The starting design is a 63-residue minibinder that lays two helices and the loop following them against its target, non-heme chloroperoxidase.

Target sequence: MQPSISNSTLINGIHIYYEIYGSGFPLIMLHGGGSTIQSSFERIIPILANNHQIIAIESQAHGRTTDRNSPSSFSQDAEDVAQLMEHLKINKADILGFSNGATTALQLAINHPEIVNKLILGSPLAKRSGVADGFWEFMKNASLKNMPPQLKEAFLKVNPSEEGLLKMHDKDAARMLAFKDISDQELSSILAPSLIILAEQDVILQAHGMELNKLIPNSELAIVPGVHGEYFGEITTIGPDFKVENLQVPLIEKFLQ

Starting binder sequence: DDDDDDDDEQYEEAAELVEELQDKGESDESIISILKTASIMGYFNKKEIYKKAEEVLKEGKKK

Backbone model:
Amino acid sequence: MQPSISNSTLINGIHIYYEIYGSGFPLIMLHGGGSTIQSSFERIIPILANNHQIIAIESQAHGRTTDRNSPSSFSQDAEDVAQLMEHLKINKADILGFSNGATTALQLAINHPEIVNKLILGSPLAKRSGVADGFWEFMKNASLKNMPPQLKEAFLKVNPSEEGLLKMHDKDAARMLAFKDISDQELSSILAPSLIILAEQDVILQAHGMELNKLIPNSELAIVPGVHGEYFGEITTIGPDFKVENLQVPLIEKFLQ
Amino acid sequence: DDDDDDDDEQYEEAAELVEELQDKGESDESIISILKTASIMGYFNKKEIYKKAEEVLKEGKKK
């Protein structure tokens, strides 16, 4: 499916790339780490666009979005989303975030509650304790060499720059290693109705999902079959056995009604 | 055999990662946990790739 609009605009000192699909109430979609719009959402966007105006955004140093010399942060990514919404004259939207994009969605709802209608959080991390210790050892040993080929290929398809690919990888890894907990008070301030989705075999611990469900007052938790990102059809989860039914569209649409 | 070729490549990559982590001084427990994380993060298509790590670590301990 092709977007009706694809554009870049100057936001907070960088050129933010975004795509618009469908029509209706705006649904902003925020991709995961090491990702583009397509690597996270290509398989689910055509389905969701039937009932929503999709605004899919590439974050700082990802895909077609340029970089600034400052380190990446979830708070800055949230400010970039808020400013793009203002530029597009979107006063309020539903926000869907996957993994790193879900943490950005949390920051957006904390810092700009007036512009967030509902949240859909795919495998959100809010605290360092939200993942097993192996995750932090994995991040210490992260290298571009070991990055999934599908993610590297997706970046290079839209941005044929090995330097840009390395920069994206290194900024994402550094941001995760420097991760700071979002406080209980900040999480409890989120009044937007929220859907938390975890896979049964996720990097985010089920106990962390339950913690977020307790802290965010108007939240629901769904633990679904599969692995990290499979519920959105993330590119690394697509194999010979992929089925459209693996996408959690009915859950999402019921929540957004 | 054709189906096994893709699996063998990922198993070889996992074995190489295990050896790199051993060379860096990571404990066996940490290596298993790293491989589990890598699989869940989509670095390997085989969800049980950490079992290959167990095989490599066991082979290194045999006399």

Helix 2 of the binder supplies much of the contact. Its I34, T37, A38 and M41 gather around the aromatic ring of target F138, with T37 and M41 also reaching target F135, while I40 rests on target Q201, D202 and V203. In the following loop, binder Y43 lies against target F138, N146, M147 and P148. From helix 1, L21 and K24 meet target N141, and E20 forms a salt bridge with target K145. All structures and changes in binding described here are computed predictions, unconfirmed by measurement.

The first variant combines G42N and Y43M in the binder's loop, and the pair is predicted to be tolerated. Glycine only grazes target P148 and T236, whereas asparagine sits against T236 and hydrogen bonds to it. Methionine keeps the tyrosine's contacts with target F138 and N146 but gives up M147 and P148. Elsewhere, binder T37 gains hydrogen bonds to the target backbone and binder K24 loses its bond to target N141. Gains and losses may cancel, and the starting design remains the running best.

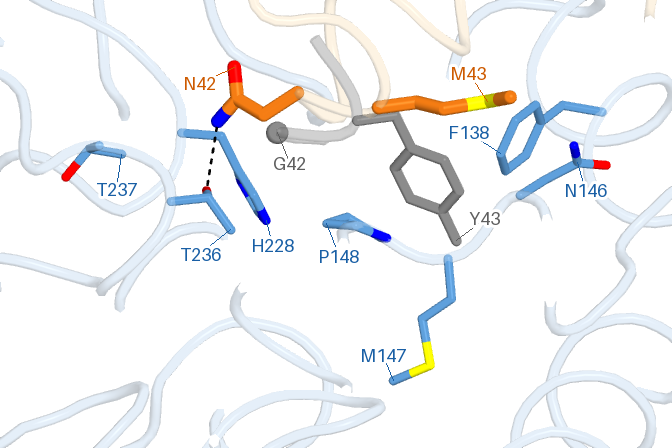
Binder mutations G42N and Y43M, with old side chains in gray, new ones in orange and target residues, including F138, P148 and T236, in blue. Here and below, any dashes link polar atoms that lie close in one sampled model; the text goes by what most predictions agree on, which may be fewer bonds.

G42D, at the same loop position, is predicted to be harmful. The variant cannot be placed reliably on the target, so there are no new contacts to read. Aspartate is close to asparagine in size, but its charge may be costly to bring near target P148 and T236.

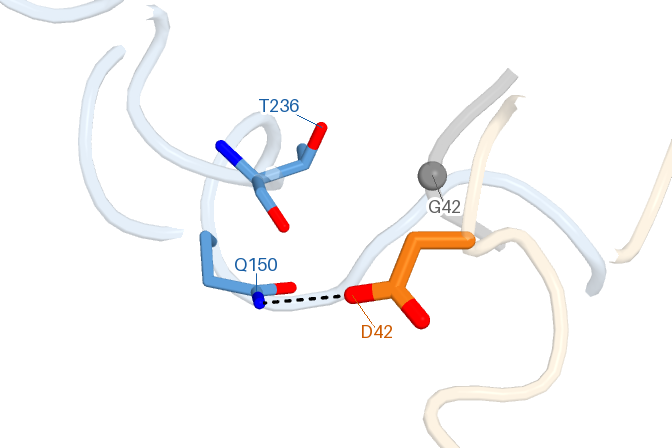
G42D beside target Q150 and T236.

Pairing I40T in helix 2 with Y43I in the loop is predicted to be damaging. No dependable bound structure emerges. Both mutations shorten a side chain that rests on the target, one at Q201 to V203 and the other at F138 and N146 to P148. Lost packing is a plausible cause, though neither mutation can be singled out.

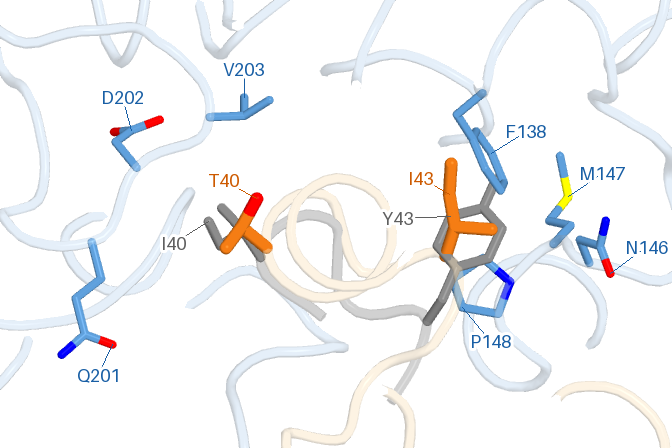
I40T and Y43I with target F138, N146 to P148 and Q201 to V203.

On its own, G42N is predicted to be harmless, with no clear gain over the running best. Here the asparagine only brushes target T236 and lacks the hydrogen bond seen alongside Y43M. The position appears to have room for a neutral side chain, but the starting design stays in place.

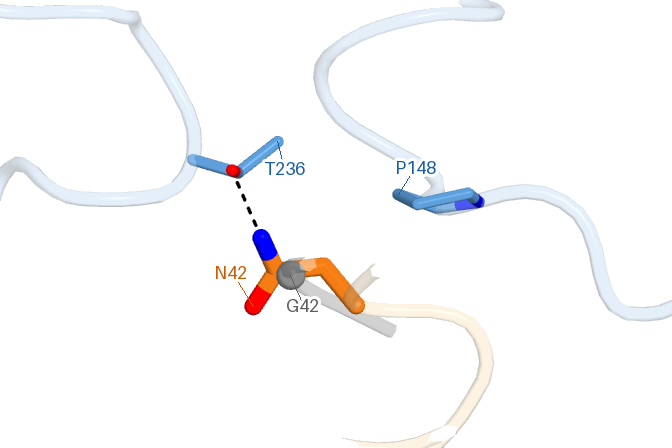
G42N near target P148 and T236.

T37V, in the middle of helix 2, is predicted to be strongly advantageous. Valine keeps the threonine's contacts with target F135 and F138 and adds G134. The two side chains have almost the same shape, with a methyl group replacing a hydroxyl, so the likely benefit is a wholly nonpolar surface of suitable size against two aromatic rings. Burying a hydroxyl costs its bonds to water, and phenylalanine offers little in return. A close approach between the negative charges of binder E26 and target E137 also disappears. This variant becomes the running best.

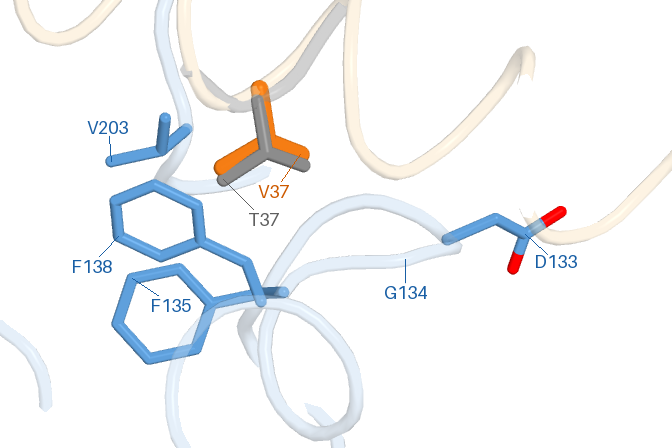
T37V among target G134, F135 and F138.

With V37 in place, I40Q is predicted to be harmful. Isoleucine lies against target D202 and V203, while glutamine retains only V203, and binder E26 again comes close to the like-charged target E137. A flexible polar amide probably covers this patch less well than a branched hydrocarbon does.

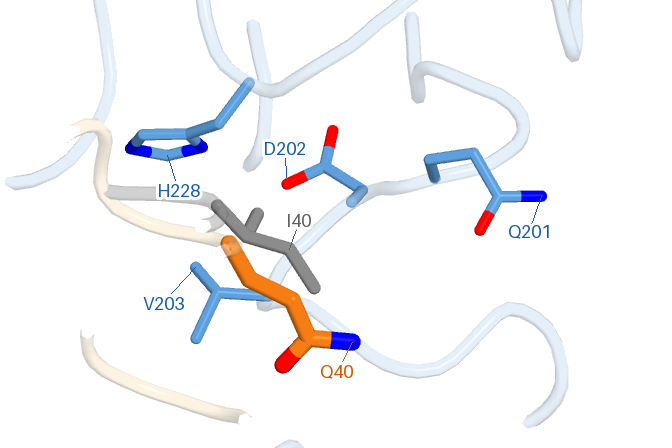
I40Q facing target Q201, D202 and V203.

The next variant carries E20Q in helix 1 and V37S in helix 2, and it is predicted to be severely damaging. Its position on the target is uncertain. In the running best, E20 only skims target N146, whereas V37 is seated on target G134, F135 and F138. That makes the small, polar serine the likelier culprit, although the two mutations are not separated.

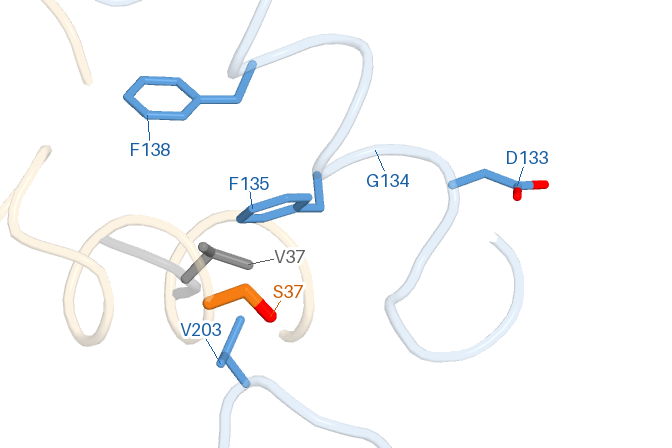
V37S with target G134, F135 and F138.

E26Q, in the loop between the helices, and I34R, in helix 2, are together predicted to be highly damaging. Position 26 makes only a glancing contact either way, with target N141 before and E137 after. The larger change is at position 34, where isoleucine rests on target E137 and F138 but arginine leaves both for N141. Binder L21 loses its own contact with target N141, and V37 loses target G134, although binder S33 now meets target D133. The long, charged arginine probably unsettles the nonpolar cluster around F138, but a contribution from E26Q cannot be excluded.

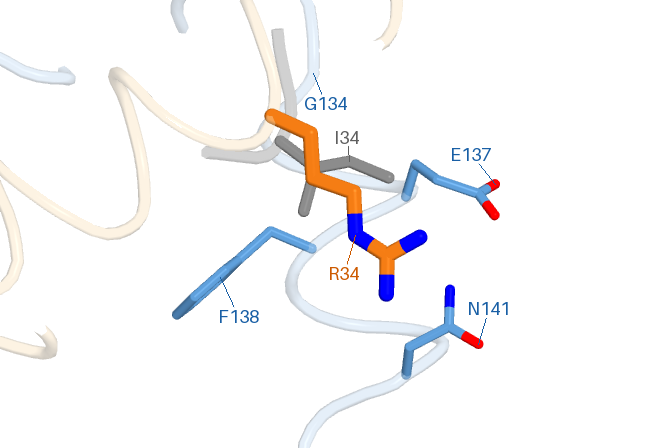
I34R with target E137, F138 and N141.

L21I together with V37F is predicted to be very harmful, and no trustworthy complex is obtained. Phenylalanine is nonpolar like valine but may be too large for the space beside target F135 and F138. Isoleucine also changes the branching of the helix 1 side chain that meets target N141, which could contribute.

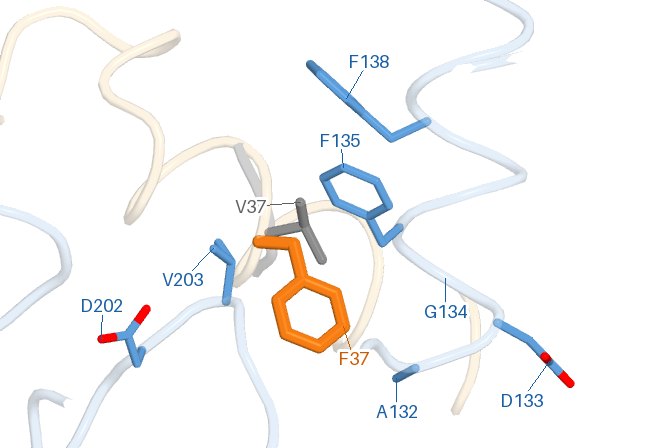
V37F with target G134, F135, F138 and V203.

Two helix 2 mutations, S30N and V37L, give a variant in which the change is predicted to be severely harmful. The bound arrangement is again too uncertain to inspect. Serine 30 has only slight contact with target E137, so suspicion falls mainly on position 37. Leucine is one carbon larger than valine and branches farther from the backbone, which may spoil the fit against target G134, F135 and F138. Serine, phenylalanine and leucine each arrive with a second mutation, but taken together they suggest that this site selects for size and shape as well as nonpolar character.

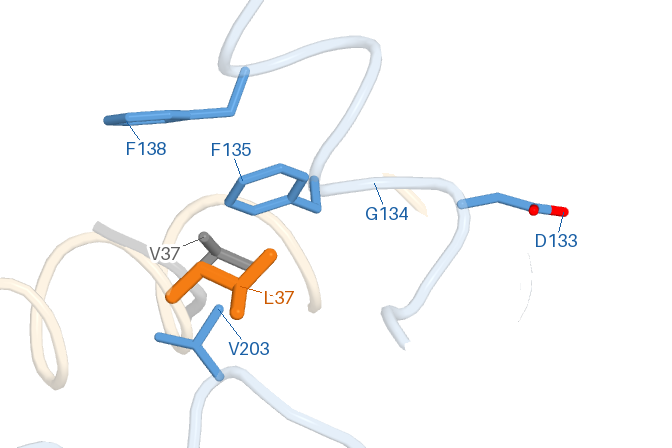
V37L beside target G134, F135 and F138.

Combining M41S, at the end of helix 2, with Y43F in the loop is predicted to be strongly damaging. In the running best, methionine reaches target V203 and H228, and tyrosine spans target F138, N146, M147 and P148. The variant has no reliable placement to compare with these. Serine removes most of a long nonpolar side chain, while phenylalanine removes only a hydroxyl, so M41S is the more drastic chemical change. The pair nevertheless leaves open whether the tyrosine's hydroxyl matters.

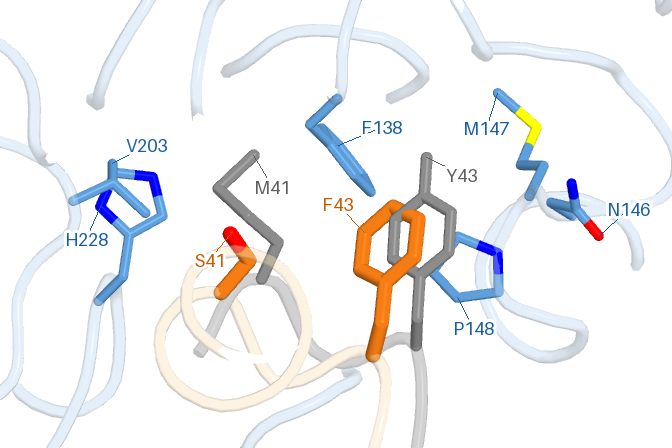
M41S and Y43F with target F138, N146 to P148, V203 and H228.

S30Q in helix 2 and K47N in the loop beyond it are jointly predicted to be very damaging. Lysine lies against target V227 and serine grazes target E137, whereas neither replacement keeps a consistent contact with the target. A lysine has a long hydrocarbon stem that can cover a nonpolar neighbor, and asparagine may be too short to do so. The mutation also removes a positive charge. Even so, these modest losses do not fully explain so large an effect.

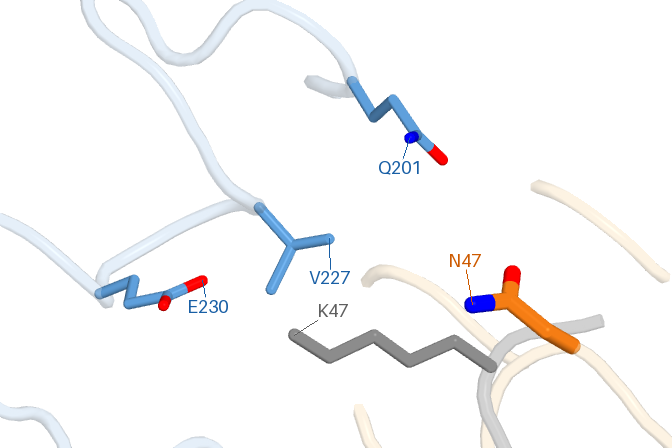
K47N near target Q201, V227 and E230.

D2M, near the binder's amino terminus, comes with I34L in helix 2, and the combination is predicted to be harmful. Position 2 has no lasting contact with the target in either form. Leucine keeps the isoleucine's contacts with target E137 and F138 and even adds N141, so the contacts do not account for the outcome. The branching of isoleucine may suit this surface better, or D2M may act indirectly. Touching more target residues does not by itself improve predicted binding.

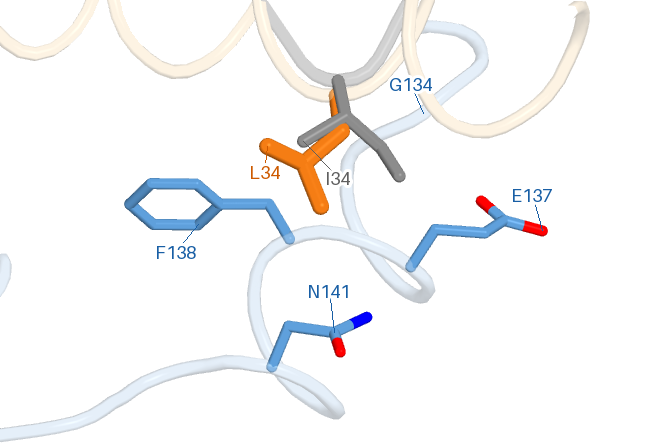
I34L against target E137, F138 and N141.

E13R in helix 1, paired with G42N in the loop, is predicted to be helpful. Glutamate 13 makes no regular contact with the target, and arginine just reaches target N146. Where glycine only skims target P148 and T236, asparagine now rests on T236 and hydrogen bonds both to it and to the backbone of target H228. An amide can donate and accept hydrogen bonds without carrying a charge, which suits these polar partners. Yet G42N alone brings no gain in the starting design, so the benefit cannot be assigned to it outright and may depend on R13 or on the V37 now present. Both mutations pass into the running best.

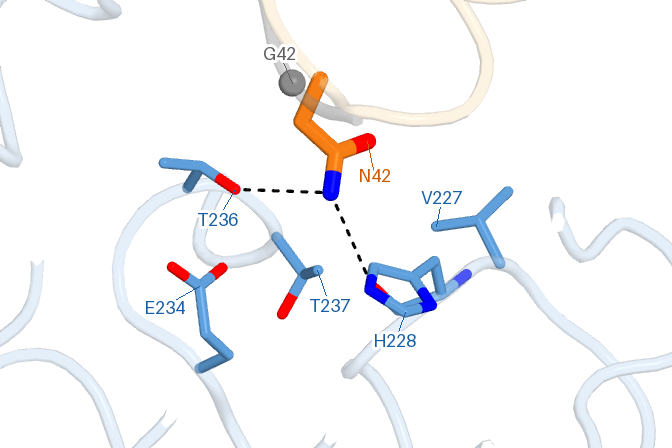
G42N with target H228, E234 and T236.

The variant with L17W in helix 1 and S33K in helix 2 is predicted to be advantageous. Leucine scarcely reaches target N146, whereas the broad tryptophan ring lies against both N146 and F138, adding a helix 1 residue to the group around that phenylalanine. Serine only brushes target D133 and G134, while lysine extends along both and forms a salt bridge with D133. Each mutation turns a marginal contact into a fuller one, and either or both could supply the gain. They are carried forward together in the new running best.

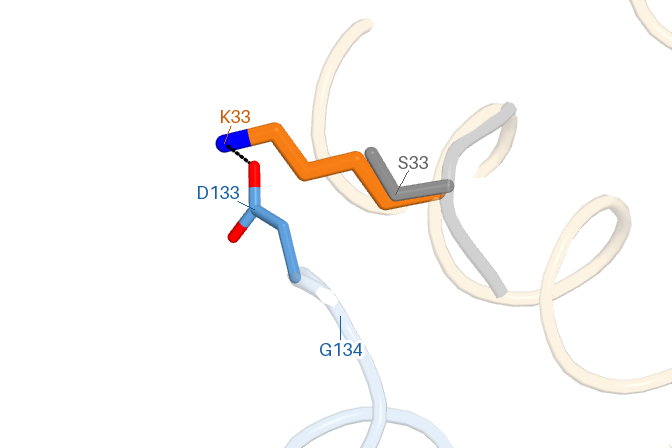
S33K beside target D133 and G134.

L21M, in helix 1, is predicted to be tolerated, with no clear change either way. Methionine rests on target N141 just as leucine does. The two are nonpolar and similar in volume, and this contact seems able to accept either. The running best keeps its leucine.

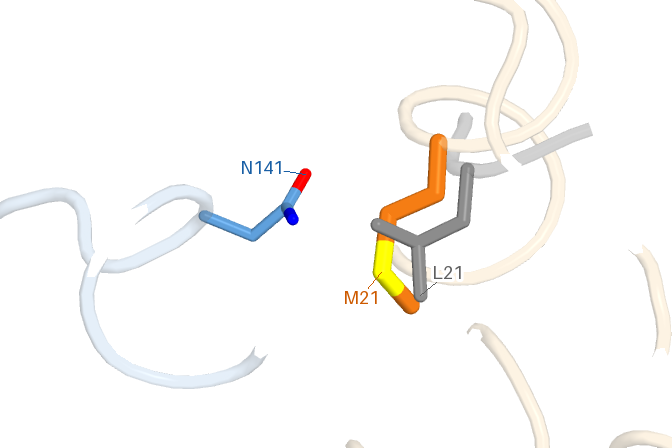
L21M against target N141.

Placing histidines in the loop between the helices and in helix 2, through E26H and S30H, is predicted to be damaging. In the running best, binder E26 now forms a salt bridge with target K140 and a hydrogen bond with target N141. Histidine keeps the hydrogen bond but has no negative charge to pair with the lysine. At position 30, the faint contact with target E137 disappears. The lost salt bridge is a reasonable explanation, though the two mutations are not tested apart.

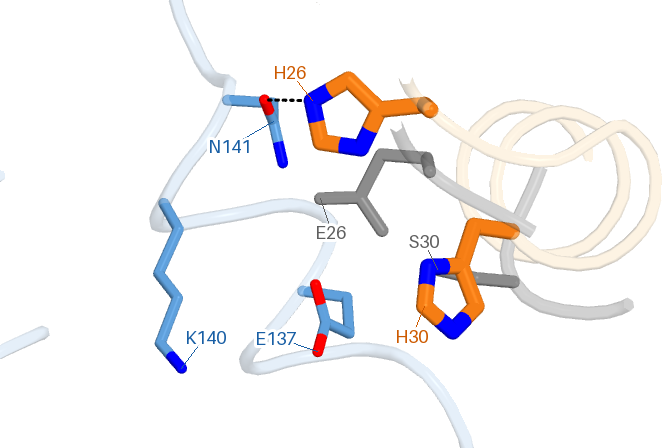
E26H and S30H near target E137, K140 and N141.

The best design overall carries E13R, L17W, S33K, T37V and G42N. Together these mutations are predicted to be strongly advantageous relative to the starting design, and the interface is modelled with confidence.

Final binder sequence: DDDDDDDDEQYERAAEWVEELQDKGESDESIIKILKVASIMNYFNKKEIYKKAEEVLKEGKKK

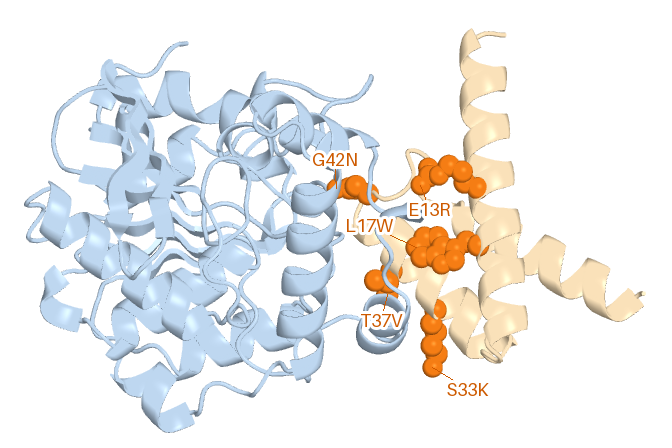
The whole final complex, with the target in pale blue, the binder in pale orange and the side chains that differ from the start as orange spheres.

Against this target, the predictions favor a closely fitted nonpolar surface around target F135 and F138. The clearest preference is for valine at binder position 37, compact, branched and free of a hydroxyl. Binder I34, A38 and M41 surround target F138 with it, joined by the aromatic rings of W17 and Y43, and the tyrosine extends the contact to target N146, M147 and P148. Alongside, the nonpolar I40 and M41 cover target V203, and binder position 21 accepts leucine or methionine against target N141.

Around that center, the favored design matches polar side chains to specific partners: binder K33 to target D133, binder E26 to target K140 and N141, and the neutral amide of binder N42 to target T236 and the H228 backbone. The long side chain of binder K47 rests on target V227. Support for these choices comes mostly from paired mutations, so it is less direct than for V37. The predictions argue against glutamine at binder position 40 and aspartate at 42. With the same caution about pairs, they also disfavor polar or larger residues at 37, arginine or leucine at 34, shorter side chains at 40, 41 and 47, and loss of the negative charge at 26.